Scientist: A tyrosine on one of the target's helices sits amid the site where this nanobody is modelled. The target is a DUF3703 domain-containing protein from Actinomycetes, and both chains are numbered sequentially, without an antibody scheme.

Target sequence: MTRMPERIRAAYNAEMYDVGTTSEDAQKWIHLEQAHILAQPYPWPHTRNHVAMLTLALRQRDWREARGQLVRIVVAAPGSVLGRYPSGNTGRTAAGLTTPMPIPDQLANLLTNSA

Starting nanobody: QVQLVESGGGSAQPGGSLRLSCAVSGSDLEIPLAGWFRQAPGKQRELVARINAVLGRINYADSVKGRFTISRDNGWNTVYLQSNSLKPEDSAVYYCNVVESREGSDYSSDYWGQGTQVTVSS

Predicted complex (target, then binder):
């Protein structure tokens, strides 16, 4: 099973932790999106991230986001295992399932140094 | 056993400054998250400032941007909050928060200080 590099795992865990400590909904989504970018190559962290996105979407009664997250939960682990995931994708429904996106500089530095 | 001790709280006049300190002891691990939270009576605890050491990112609550500065020493022994241009609405108990990450683990251990009171008179 593919293992997250320790620095990437620490960043992922930190972002996932701070979803709970942040009161602003928009900031909660930013934490989840950062964690998604880090987690895409790794089946379990990738799926866990989408479960957290679904949970937040349901609390906000955002049914479009919730439906998109259900799809992403189903495809996350297969996508990670096969290496078929769009680089830099935030994981949000509006981003599209297959759309590559620019990786924020701080994450790019971490990903490059951990490769 | 990780222990956090806050200090530097007290009373200030509007426009004044206080420097809060959080002494961290008992940790052998890297600390990916350090931060300051506050809680006023009858309100929920809210984030004031956060350092993410892995990403090198610092975040502030909108209500304190430009007035408060979070910092740390190189050894992660002390986390500071420089609180300038204080307002009566900044009055609260301020808590230090530190999160450790264990190698190979999918979970983190979090620690909170006992709190230090900041009171800004009107």

Colleague: That tyrosine is the target's Y17, met by the binder's L33, V99 and D110. All structures and effects on binding here are inferred from computer models, not measured. Each variant is compared with the template, the best design so far.

Scientist: What does R57Q in CDR2 do?

Colleague: Predicted binding is essentially unchanged. The salt bridge to the target's E15 goes, and the glutamine rests against the target's Q106. The binder's N52 gains a hydrogen bond to E15, which may compensate. The template keeps R57.

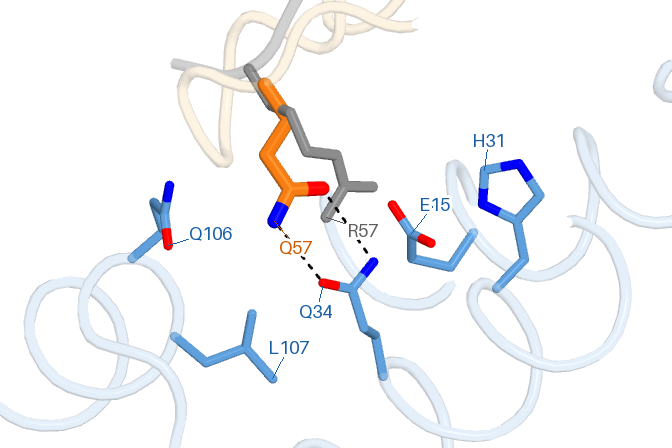
R57Q near the target's E15 and Q106, with the old side chain gray, the new one orange and target residues blue. These views use one predicted model apiece and draw its polar contacts as dashes; the discussion ignores those that don't recur across predictions.

Scientist: And R50K with L55A, both in CDR2?

Colleague: This variant is expected to be a far weaker binder, and it has no reliable pose. In the template, R50 forms a salt bridge with the target's D18, and L55 lies against the target's L107. Shortening either could matter, but their effects can't be separated.

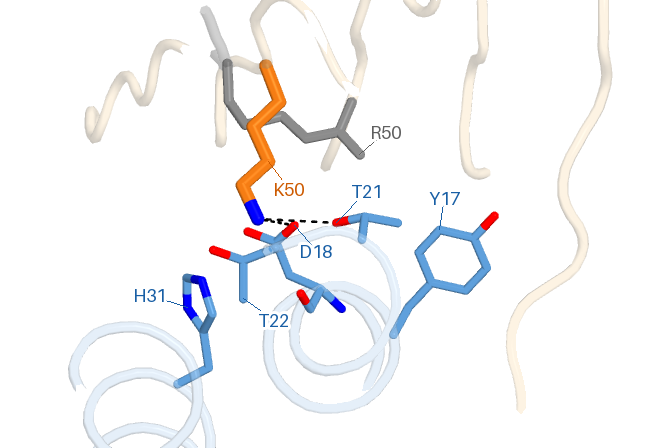
R50K beside the target's Y17, D18 and T21.

Scientist: What about L33Y in CDR1?

Colleague: It is predicted to diminish binding sharply. Leucine nestles against the target's A14 and Y17, whereas with tyrosine the model finds no convincing arrangement. The ring may be too large for that space.

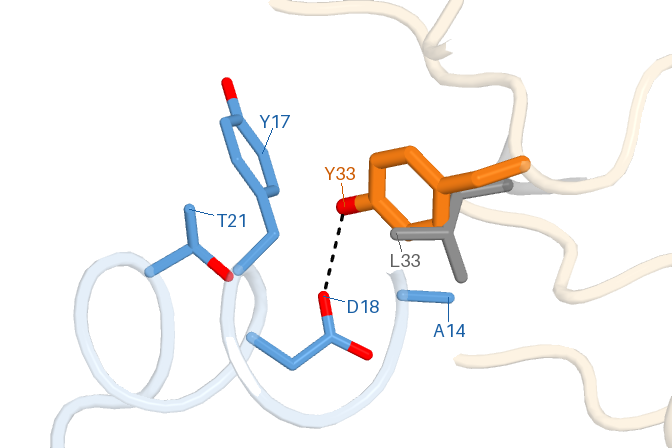
L33Y with the target's A14, Y17 and D18.

Scientist: How does D110R in CDR3 fare?

Colleague: The predicted effect is negative. Arginine still touches the target's Y17 but loses aspartate's hydrogen bond to it. The pose shifts, taking L33 off Y17 and breaking CDR3 backbone hydrogen bonds to the target's E6 and N13.

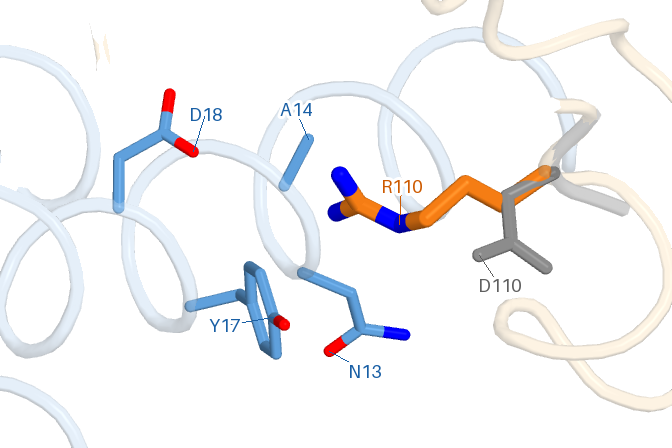
D110R near the target's Y17 and N13, with the old binder laid onto the new pose.

Scientist: And E103D, also in CDR3?

Colleague: The predicted effect is neutral. Either acid sits near the like charge of the target's E6. The aspartate's backbone gains a hydrogen bond to the target's R9, while others nearby come and go. E103 stays.

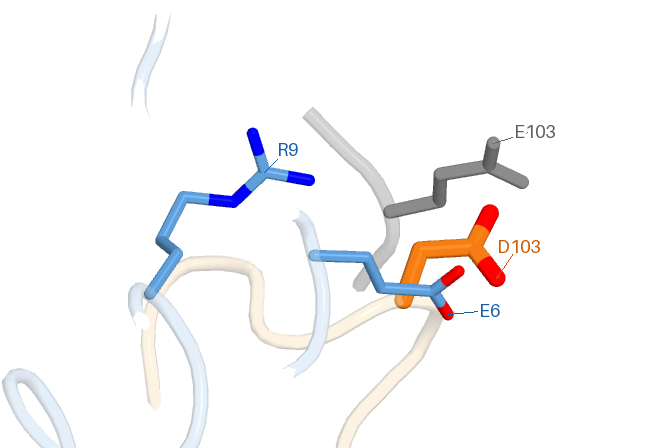
E103D beside the target's E6 and R9.

Scientist: What happens with S108V in the same loop?

Colleague: It is predicted to boost binding. Serine only grazes the target's N13, while valine fits against both N13 and Y17, probably covering more of the ring with nonpolar surface. V108 joins the template.

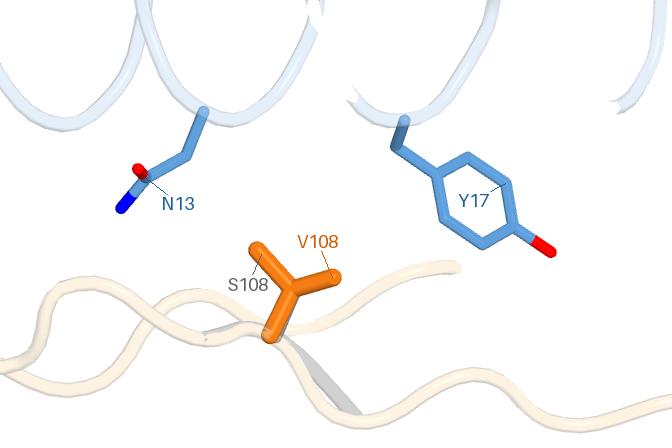
S108V with the target's N13 and Y17.

Scientist: What does L33W do?

Colleague: Expect a much weaker binder. As with tyrosine, no dependable pose emerges to replace leucine's fit against the target's A14 and Y17. That again suggests too little room for an aromatic ring.

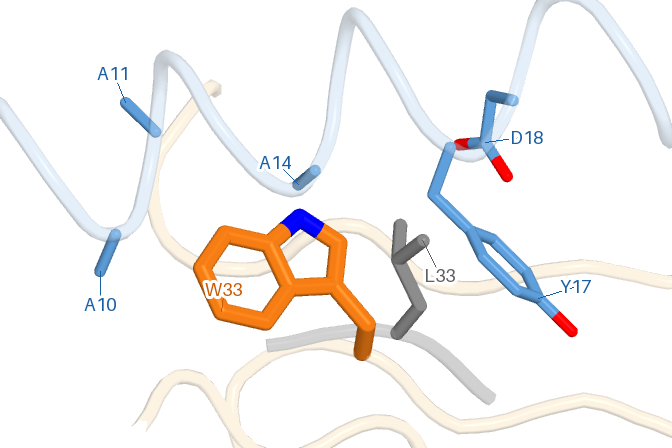
L33W near the target's A14, Y17 and D18.

Scientist: And R50H?

Colleague: This edit is predicted to diminish binding. Histidine touches the target's Y17 and hydrogen-bonds to D18, but the salt bridge is gone. A new one between the binder's E30 and the target's R7 apparently doesn't make up for it.

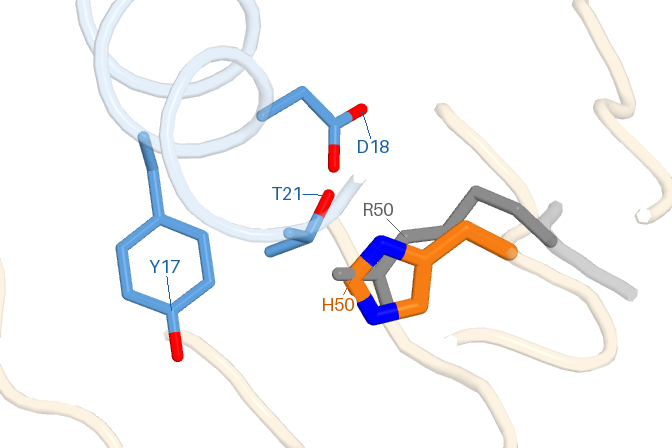
R50H with the target's Y17 and D18.

Scientist: How about R50Y together with V54M, in CDR2?

Colleague: The pair's predicted effect is negative. Tyrosine trades the bridge to the target's D18 for contact with T21. Methionine keeps the target's A10 and A11, adding R7 but leaving L110. The lost bridge is a plausible cause, though neither edit is isolated.

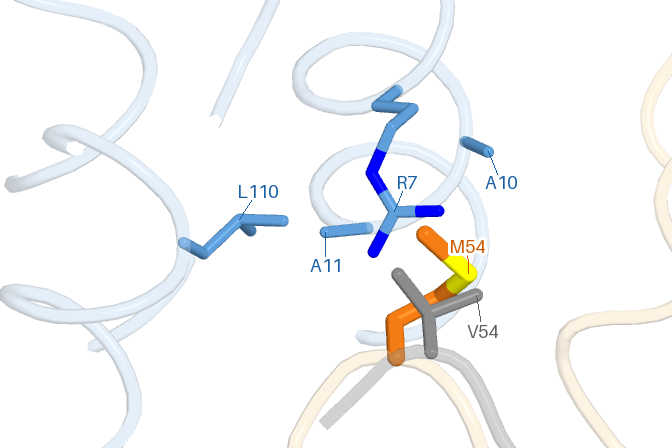
V54M among the target's R7, A10, A11 and L110.

Scientist: What does P32I in CDR1 do?

Colleague: The variant is expected to be a stronger binder. Proline merely brushes the target's A10 and A14, while isoleucine settles against N13 and A14, seemingly a closer fit to the helix. The binder's S101 also gains a hydrogen bond to N13. I32 is carried forward.

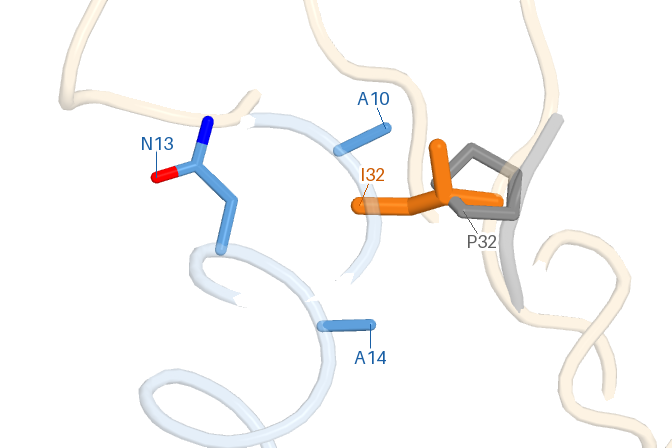
P32I with the target's A10, N13 and A14.

Scientist: And D110E?

Colleague: Binding is predicted to stay about level. Glutamate preserves both the hydrogen bond and the contact with the target's Y17, so the extra length seems tolerated. The template retains aspartate.

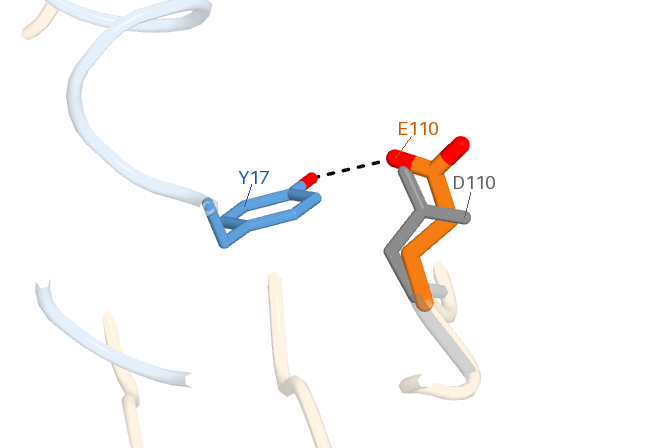
D110E beside the target's Y17.

Scientist: What about V108L?

Colleague: A weaker binder is expected. Leucine still meets the target's N13 and Y17, but the binder's S101 and S105 lose their hydrogen bonds to N13. The longer side chain may nudge the loop out of place.

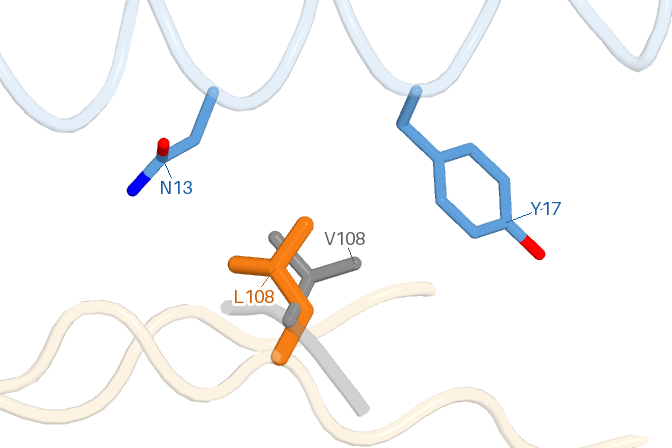
V108L with the target's N13 and Y17.

Scientist: How does D110L fare?

Colleague: The predicted effect is strongly negative. Leucine touches the target's Y17 but cannot hydrogen-bond to it, and the binder's V108 loses contact with the target's N13. Taken with the arginine and glutamate variants, this suggests the tyrosine's hydroxyl needs an acceptor here.

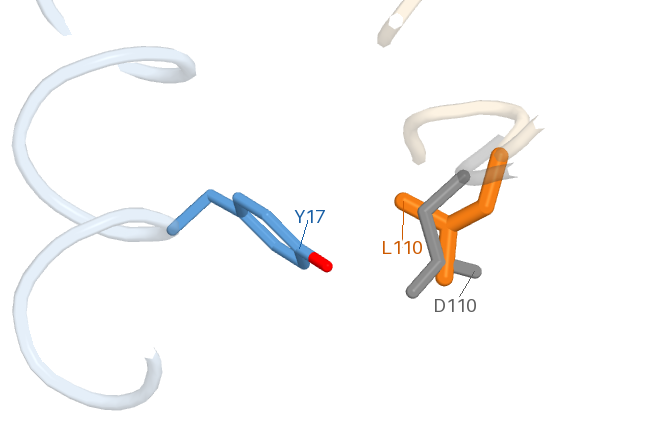
D110L beside the target's Y17.

Scientist: And L33A?

Colleague: It is predicted to diminish binding. Alanine gives up the target's A14 and Y17 and only skims D18. Leucine seems to fill a space that alanine leaves empty and aromatic rings overfill.

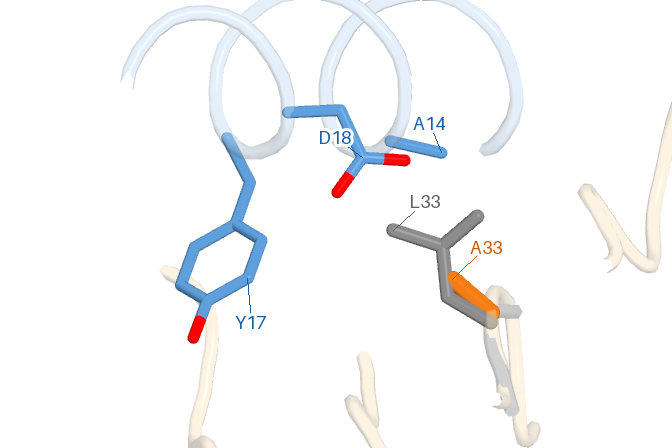
L33A with the target's A14, Y17 and D18.

Scientist: What happens with I32Y?

Colleague: Here the predicted effect is negative. Tyrosine hydrogen-bonds to the target's R9 and touches A10, but abandons N13 and A14. Isoleucine's close fit is apparently worth more than the new bond.

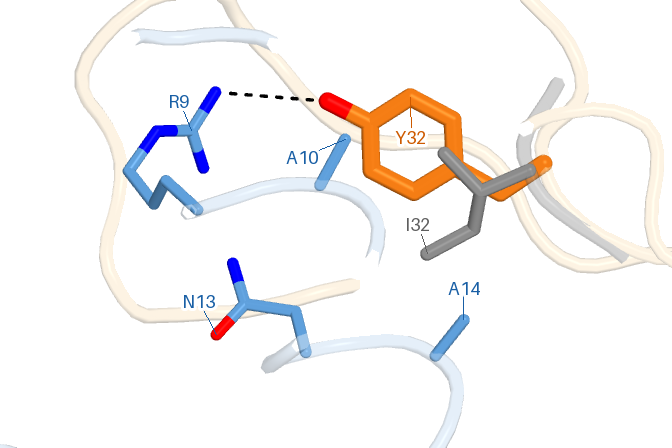
I32Y among the target's R9, A10, N13 and A14.

Scientist: What about S101Y with D106F, both in CDR3?

Colleague: Together they are predicted to boost binding. Y101 replaces serine's hydrogen bond to the target's N13 with bonds to E6 and R9, and lies along those residues and A10. F106 gives up aspartate's salt bridge to R9 and tucks against the target's M4, R9, Y12, W44 and P45, a largely nonpolar patch that should suit a ring. Neither edit can take sole credit, and both enter the template.

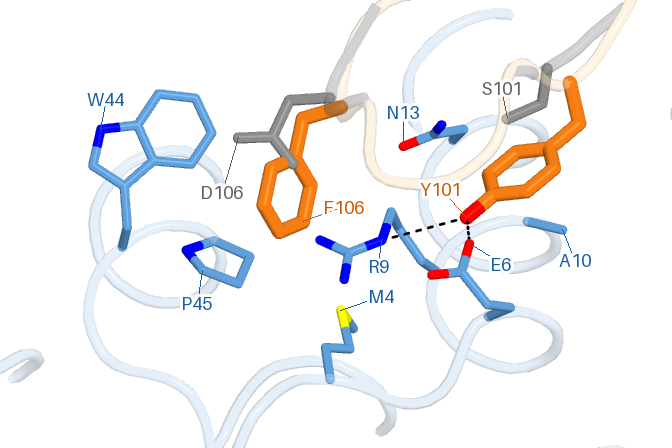
S101Y and D106F with the target's M4, E6, R9, N13, W44 and P45.

Scientist: And R57H with Y101W?

Colleague: That variant is expected to be a weaker binder. Histidine exchanges the bridge to the target's E15 for contact with Q106. Tryptophan still covers the target's R9, A10 and N13 but loses the hydrogen bonds to E6 and R9, and two CDR3 backbone bonds also go. Since R57Q shed the same bridge at little predicted cost, Y101W is the likelier cause, though it isn't isolated.

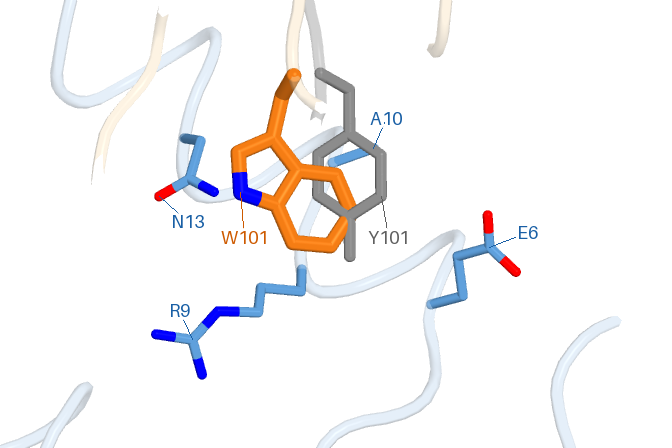
Y101W with the target's E6, R9, A10 and N13.

Scientist: Which design is best overall?

Colleague: The one carrying P32I, S101Y, D106F and S108V. It is expected to be a far stronger binder than the start, and its interface is modelled with confidence.

Final nanobody: QVQLVESGGGSAQPGGSLRLSCAVSGSDLEIILAGWFRQAPGKQRELVARINAVLGRINYADSVKGRFTISRDNGWNTVYLQSNSLKPEDSAVYYCNVVEYREGSFYVSDYWGQGTQVTVSS

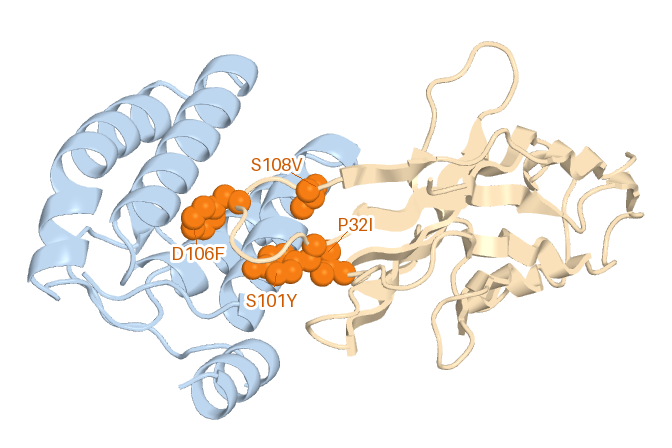
The whole final complex, with the target pale blue, the binder pale orange and the side chains changed from the start as orange spheres.

Scientist: So what does this target want from a binder?

Colleague: The predictions favor snug, aliphatic side chains along the target's N13, A14 and Y17: isoleucine at binder position 32, leucine at 33 and valine at 108. They also favor two polar anchors, an acid at 110 to hydrogen-bond with the target's Y17 and arginine at 50 to pair with its D18.

Aromatic rings are favored as a pair in CDR3, with Y101 reaching the target's E6 and R9, and F106 covering the patch around its W44. Binder positions 57 and 103 look more forgiving, accepting glutamine and aspartate respectively.

The predictions argue against tyrosine at 32, large rings or alanine at 33, leucine at 108, and giving up either the acid at 110 or the arginine at 50.